Student: The target is the CheY chemotaxis protein, or a CheY-like receiver domain, from Pseudomonadota.

Target sequence: MKILITEDEPIVADELEAIVTDLGHQVVGIAGSSRRAFKLAETTGCDLAFVDVHLSDGMTGPAVARHLSEDAHATVIFTTSNPRHVPADFSSACGILVKPYSEHSVKSAVAFVVDCMETGRSLRPKPRTLELSPAYAARWKVS

Starting nanobody, numbered sequentially along the chain: EVQLVESGGGLVQAGGSLRLSCVASGINISDNRMAWYRQPPGNERDWVATIFETDTAYADSVKGRFTVSRDNAKNTLYLQMNSLEPEDTATYYCWDVRNAIWGQGTLVTVSS

The two are predicted to dock like this:
Amino acid sequence: MKILITEDEPIVADELEAIVTDLGHQVVGIAGSSRRAFKLAETTGCDLAFVDVHLSDGMTGPAVARHLSEDAHATVIFTTSNPRHVPADFSSACGILVKPYSEHSVKSAVAFVVDCMETGRSLRPKPRTLELSPAYAARWKVS
Amino acid sequence: EVQLVESGGGLVQAGGSLRLSCVASGINISDNRMAWYRQPPGNERDWVATIFETDTAYADSVKGRFTVSRDNAKNTLYLQMNSLEPEDTATYYCWDVRNAIWGQGTLVTVSS
């Protein structure tokens, strides 16, 4: 999978990059702001994105997630310390990982989401640490 | 233990209205993202609506006709369904986004 990371804290972004690279995925870019994220999406494309709600240019994560999901047709996972800032429709993202998260939580969430992206349905139990969008739960036939 | 109990289903003619209720116990619905799903006969379960605090979202097929709401004092989720169509015939379920427990559902049948 080609993965875009939208995160303005460099240590967090580097940790996410290391985790997904260890799973065999390719990080196509790291963006700390909405403006950078939009540019990277246009020039590189991505299959999956991590999006923090709070970026260096404000609480612009929801707008990034909506663009990546609806316009770029990527699958988006929010990362946030406060899930209450994610809109009711998840900005068309598939789910939320609440900070702080473990390496295991990220690996489990990515494995689950990638399986669903590739097969169109859940092949393994949803990790408890992934808060899945109701629309995607229906789409991926998660029980 | 979390329990969700749906009610208010029944037989209604096309163009009619119904209000569904979901009474929750074991959770506080004001703290959670709550959703309505429906399962048409012989089909997969579909998402209908989600509510979190004052924010709401709807599937395109029901937007403008259905309204999700809640009464936090009664720990009850509602779905107001107006301008019902035969395609709305389904068993309706409520759902807490964090929990995996389904209730029995409530059957809505819309006749032409």
């Amino acid at each position: 999978m080609k993965i875009l990371i939208t995160e303005d804290e460099p240590i967090v972004a580097d940790e996410l990059e290391a985790i997904v690279t260890d799973l065999g995925h390719q990080v196509v870019g790291i963006a700390g702001s909405s403006r950078r994220a939009f540019k990277l999406a246009e020039t590189t494309g991505c299959d999956l994105a991590f999006v923090d709600v709070h970026l260096s240019d404000g609480m612009t994560g929801p707008a990034v997630a909506r663009h990546l999901s609806e316009d770029a047709h990527a699958t988006v996972i929010f990362t946030t310390s406060n899930p209450r800032h994610v809109p009711a429709d998840f900005s068309s993202a598939c789910g939320i990982l609440v900070k702080p998260y473990s390496e295991h939580s990220v690996k489990s969430a990515v494995a689950f989401v990638v399986d669903c992206m590739e097969t169109g349905r859940s092949l393994r139990p949803k990790p408890r640490t992934l808060e899945l969008s109701p629309a995607y739960a229906a789409r991926w036939k998660v029980s | 233990e979390v329990q969700l109990v749906e009610s208010g289903g029944g037989l209604v003619q096309a163009g009619g209205s119904l209000r569904l209720s979901c009474v929750a116990s074991g959770i506080n619905i004001s703290d959670n993202r709550m959703a309505w799903y429906r399962q048409p006969p012989g089909n997969e379960r579909d998402w209908v609506a989600t509510i979190f605090e004052t924010d709401t979202a709807y599937a395109d097929s029901v937007k403008g006709r259905f309204t999700v709401s809640r009464d936090n004092a009664k720990n009850t989720l509602y779905l107001q369904m107006n301008s019902l169509e035969p395609e709305d015939t389904a068993t309706y379920y409520c759902w807490d986004v964090r929990n995996a427990i389904w209730g029995q559902g409530t059957l809505v049948t819309v006749s032409s």

All structures and binding outcomes here are computed rather than measured.

The first design makes F52L in the binder's CDR2, where F52 rests against the target's R84. What is the expected effect on binding?

Tutor: It is expected to enhance binding, so this becomes the running best. Leucine still lies against R84, suggesting that an aromatic ring is unnecessary here. The contacts alone don't explain the gain.

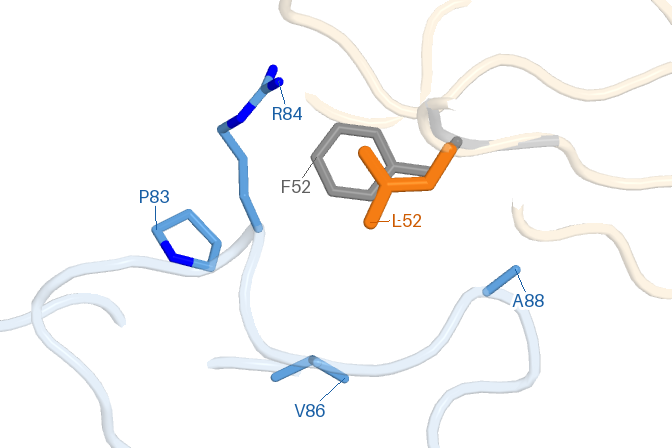
F52L near the target's P83, R84, V86 and A88, with the old side chain gray, the new one orange and target residues blue. Throughout, dashed lines are the polar contacts of just the one model drawn; some don't hold up in repeat predictions, and the text doesn't count them.

Student: Next come E53F in CDR2, and W95Q and A100D in CDR3. E53 forms a salt bridge with the target's R84, W95 grazes its S143, and A100 has no steady contact. Is this variant worth pursuing?

Tutor: Yes, it is predicted to bind better, and all three substitutions carry forward. F53 packs against R84, while Q95 and D100 just brush the target's P134 and K126. The binder's R98 now meets the target's E131, and its Y37 loses a hydrogen bond to the target's P134 backbone and contact with A138. An aromatic ring can lie favorably along arginine, which may help, but no single substitution can take the credit.

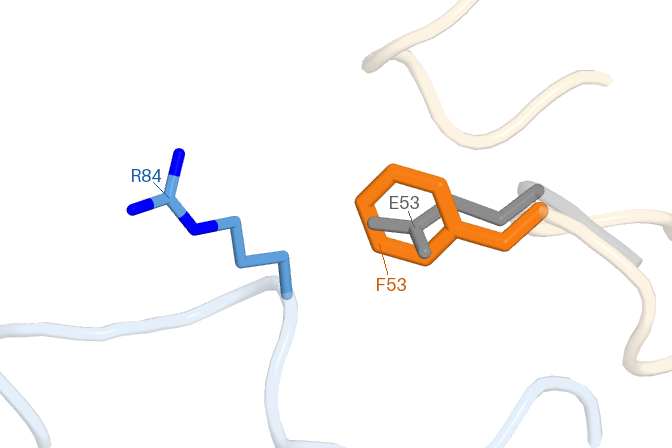
E53F beside the target's R84.

Student: What is the expected outcome of R33I, R98L and D100N? In CDR1, R33 hydrogen-bonds to the target backbone at P83, V86 and P87, packs against F90 and pairs with E131. The binder's R98 touches the target's P83 and E131, and D100 grazes K126.

Tutor: Probably greatly diminished binding, with no reliable placement on the target. Isoleucine's side chain can supply neither R33's hydrogen bonds nor its charge, a likely cause, though this design cannot separate the three changes.

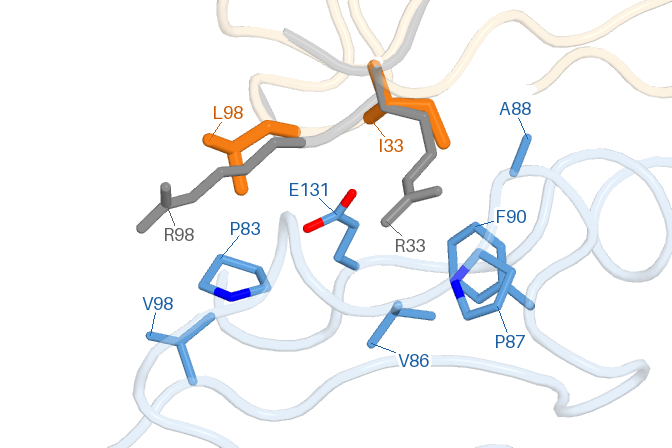
R33I and R98L overlaid on the earlier pose, near the target's P83, V86, P87, F90 and E131.

Student: D55, in CDR2, sits against the target's A88 and hydrogen-bonds to its backbone. How is D55Y expected to affect binding?

Tutor: It should sharply diminish binding, and the predicted complex becomes uncertain. Tyrosine is probably too long and bulky to replace a short side chain that bonds so close to the target's loop.

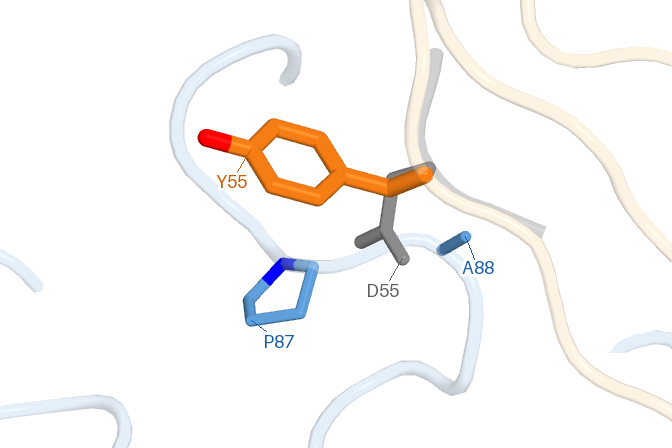
D55Y beside the target's P87 and A88.

Student: Neither N28 nor M34, both in CDR1, touches the target steadily. Is a design with N28S and M34L worth pursuing?

Tutor: Yes, predicted binding improves, making it the running best. Neither new residue has a steady target contact, but the binder's D31 now packs against the target's R84. The pair may adjust how CDR1 sits, although the contacts don't establish that or show which substitution matters.

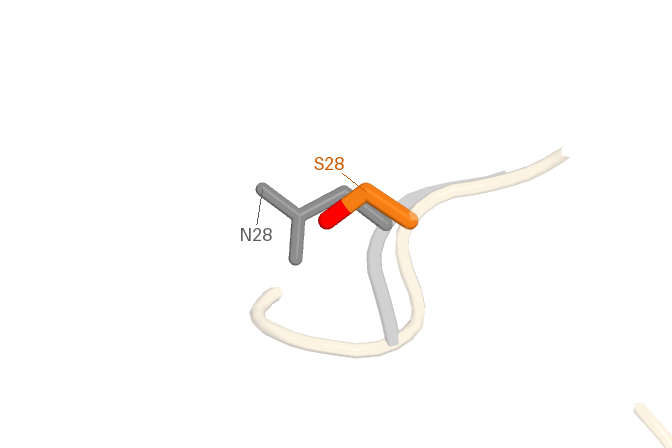
N28S, with no target residue close enough to be drawn.

Student: Now consider D55L, V97Y and R98N. D55 holds the target's A88, and V97 in CDR3 lies against its E131 and P134. The binder's R98 touches the target's P83 and V98 and forms a salt bridge with E131. What outcome is expected?

Tutor: Probably much weaker binding, and no dependable pose emerges. Leucine cannot make D55's hydrogen bond, tyrosine may crowd the space valine fills, and asparagine lacks arginine's charge. Any of these could contribute.

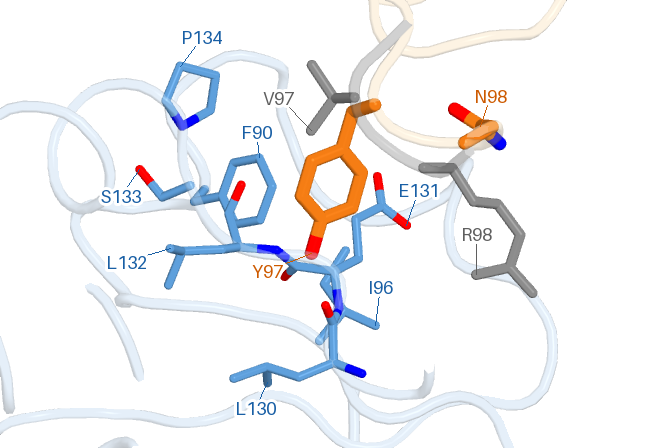
V97Y and R98N overlaid on the earlier pose, near the target's F90, I96, E131 and P134.

Student: What is the expected effect of D31W, T56F and V97Y? D31 packs against the target's R84 and hydrogen-bonds to it through its own backbone. T56, in CDR2, skims the target's A88, and V97 meets E131 and P134.

Tutor: They are expected to diminish binding greatly, again leaving no trustworthy pose. Three small side chains become large aromatics, so crowding is plausible. V97Y appears in two such designs, which makes it suspect without isolating it.

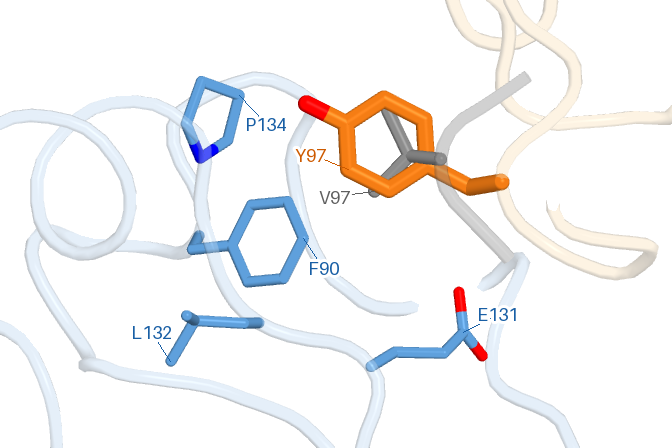
V97Y near the target's F90, E131, L132 and P134.

Student: Is D55N worth pursuing, at the position that touches and hydrogen-bonds to the target's A88?

Tutor: Not for binding, which is predicted to stay about the same, so the running best keeps D55. Asparagine preserves both the packing and the bond to A88's backbone. Similar size and hydrogen-bonding ability seem to matter more than negative charge.

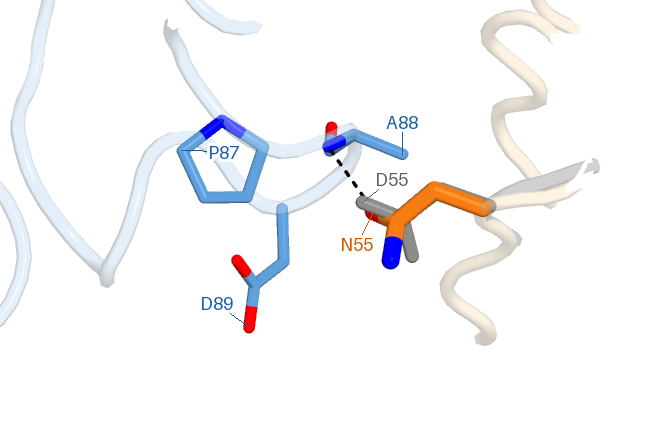
D55N beside the target's P87, A88 and D89.

Student: V97 rests against the target's E131 and P134. What is the expected outcome of V97T?

Tutor: Probably diminished binding. Threonine keeps both contacts and adds a hydrogen bond to E131. The binder's R98 trades its salt bridge with E131 for a backbone hydrogen bond, and D100 pairs with the target's K126. Since threonine is shaped like valine, the cost may come from putting a hydroxyl in a spot better suited to a nonpolar group. Extra hydrogen bonds need not help.

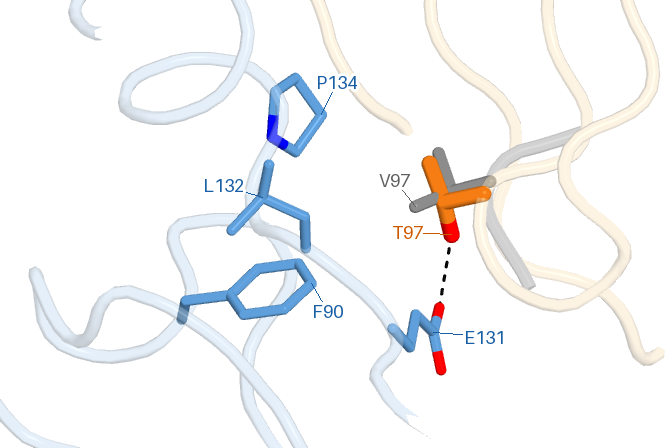
V97T near the target's F90, E131, L132 and P134.

Student: What effect is expected from R33I alone? R33 bonds to the target backbone at P83, V86 and P87, and contacts F90 and E131.

Tutor: It is expected to weaken binding severely, with no convincing pose. This substitution therefore suffices for a loss like that of the earlier triple containing it. Arginine probably acts as an anchor, reaching several backbone carbonyls while balancing E131's charge.

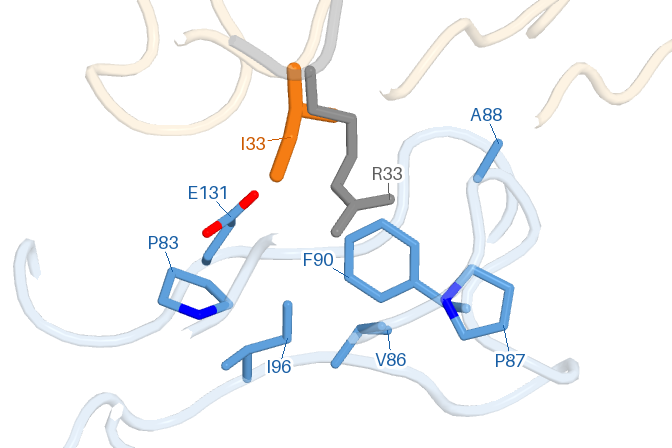
R33I overlaid on the earlier pose, near the target's P83, V86, P87, F90 and E131.

Student: The binder's R98 also forms a salt bridge with the target's E131, and touches its P83 and V98. Is R98Q worth pursuing?

Tutor: Not for binding, as the prediction is essentially unchanged, and R98 stays. Glutamine only grazes the target's R84 and E131, while D100 gains a salt bridge with the target's K126. That may compensate, or R98 may simply contribute little. Two arginines pairing with the same glutamate can differ greatly in importance.

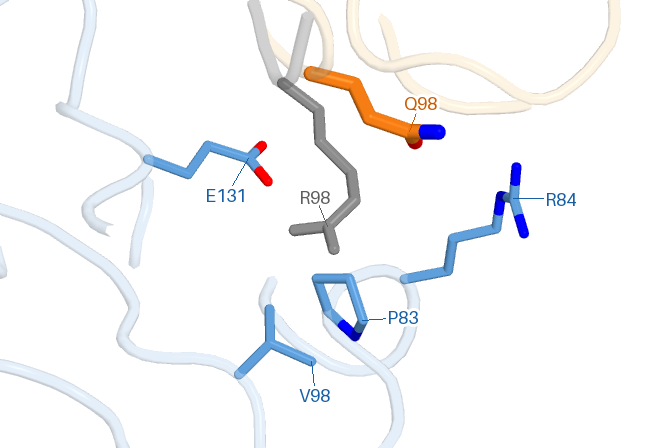
R98Q near the target's P83, R84, V98 and E131.

Student: What outcome is expected if D55I replaces the aspartate bonded to the target's A88?

Tutor: Probably far weaker binding. Isoleucine still packs against A88 but makes no hydrogen bond. The binder's R98 loses the target's P83, and a new salt bridge between framework E44 and the target's K141 doesn't rescue it. Taken with asparagine and tyrosine, this suggests position 55 needs to be both compact and polar.

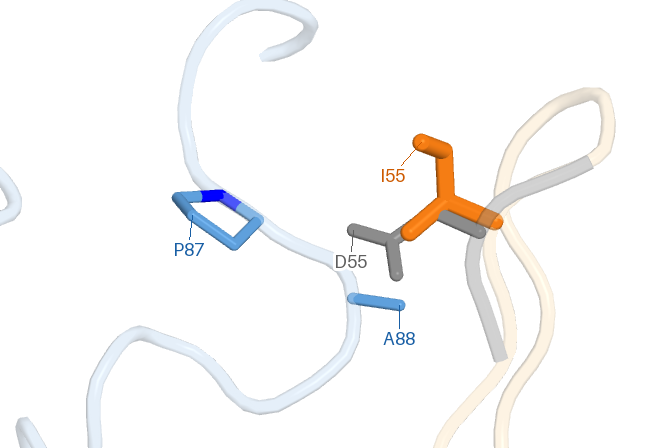
D55I beside the target's P87 and A88.

Student: What is the expected effect of D31Y, D55K and V97L? The old residues contact the target at R84, at A88, and at E131 and P134, respectively.

Tutor: A large drop in binding is predicted. Y31 keeps the R84 contacts, and L97 keeps valine's while also reaching the target's F90. However, K55 only brushes A88, and the binder's R98 loses P83 and E131, though D100 pairs with the target's K126. The missing A88 hydrogen bond fits the pattern at position 55, but the other substitutions may share the blame.

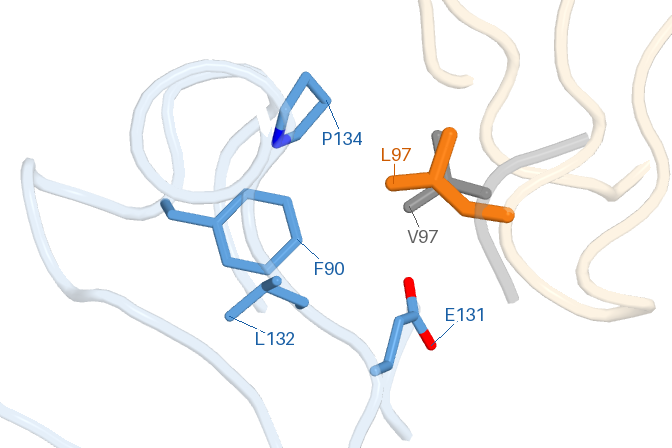
V97L near the target's F90, E131, L132 and P134.

Student: L34M and Q95W restore two starting residues. L34 has no steady target contact, and Q95 just reaches the target's P134. Is this design worth pursuing?

Tutor: No, it is predicted to bind much worse. M34 makes no steady contact, while W95 packs against the target's P134 and A137. The binder's Y37 regains its P134 hydrogen bond and A138 contact, and T50 meets P134. These added contacts don't explain the loss, and either reversal could contribute.

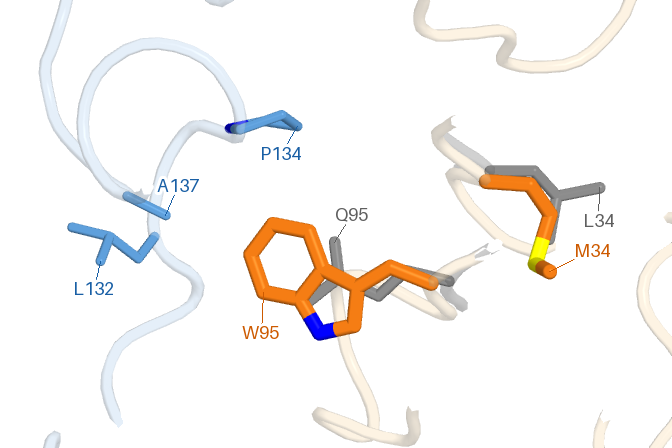
Q95W and L34M, with the target's L132, P134 and A137.

Student: What outcome is expected from F53L, Q95W and D100G? F53 lies against the target's R84, while Q95 and D100 lightly touch its P134 and K126.

Tutor: Probably greatly diminished binding. L53 still meets R84, G100 has no steady contact, and W95, Y37 and T50 make the same gains as in the previous design. Meanwhile, D31 loses its packing against the target's R84, R33 its salt bridge with E131, and V97 its E131 contact. Tryptophan may shift the binder toward P134 at the expense of its anchor, but Q95W is never tested alone.

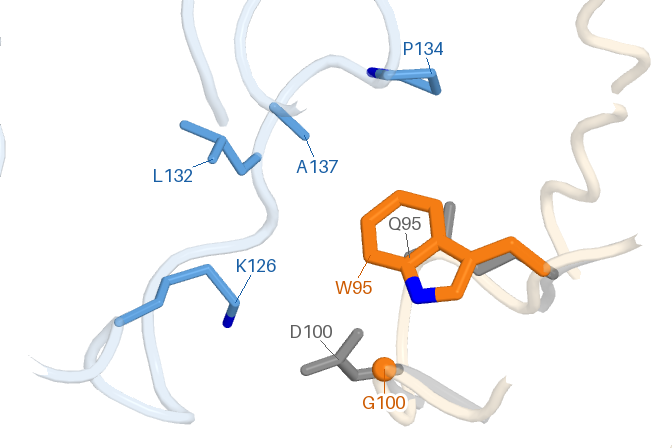
Q95W and D100G, with the target's K126, L132, P134 and A137.

Student: Which design is best overall?

Tutor: The one carrying N28S, M34L, F52L, E53F, W95Q and A100D. It is predicted to bind far better than the start, with a confidently modelled interface.

Its sequence is: EVQLVESGGGLVQAGGSLRLSCVASGISISDNRLAWYRQPPGNERDWVATILFTDTAYADSVKGRFTVSRDNAKNTLYLQMNSLEPEDTATYYCQDVRNDIWGQGTLVTVSS

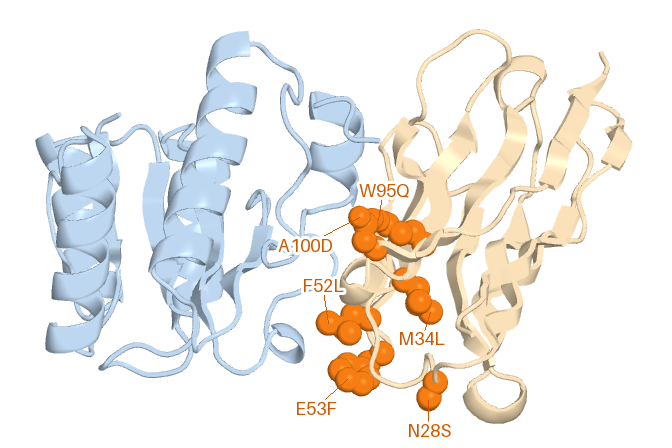
The final complex, with the target pale blue, the binder pale orange and side chains that differ from the start as orange spheres.

Student: What does this target want from a binder?

Tutor: The predictions favor side chains that hydrogen-bond to the backbone of its P83 to A88 stretch. That means arginine at binder position 33, which also pairs with the target's E131, and aspartate or asparagine at 55, facing A88.

Around those anchors, they favor nonpolar packing. The binder's L52 and F53 join D31 against the target's R84, and the small V97 lies against E131 and P134. The binder's A35, Y37 and W47 also cover P134, though they are never varied. Position 98 accepts arginine or glutamine. S28, L34, Q95 and D100 are favored only as parts of combinations.

The predictions argue against replacing R33 with isoleucine, putting a bulky or nonpolar residue at 55, or adding a hydroxyl at 97. More tentatively, they discourage tyrosine at 97 and tryptophan at 95.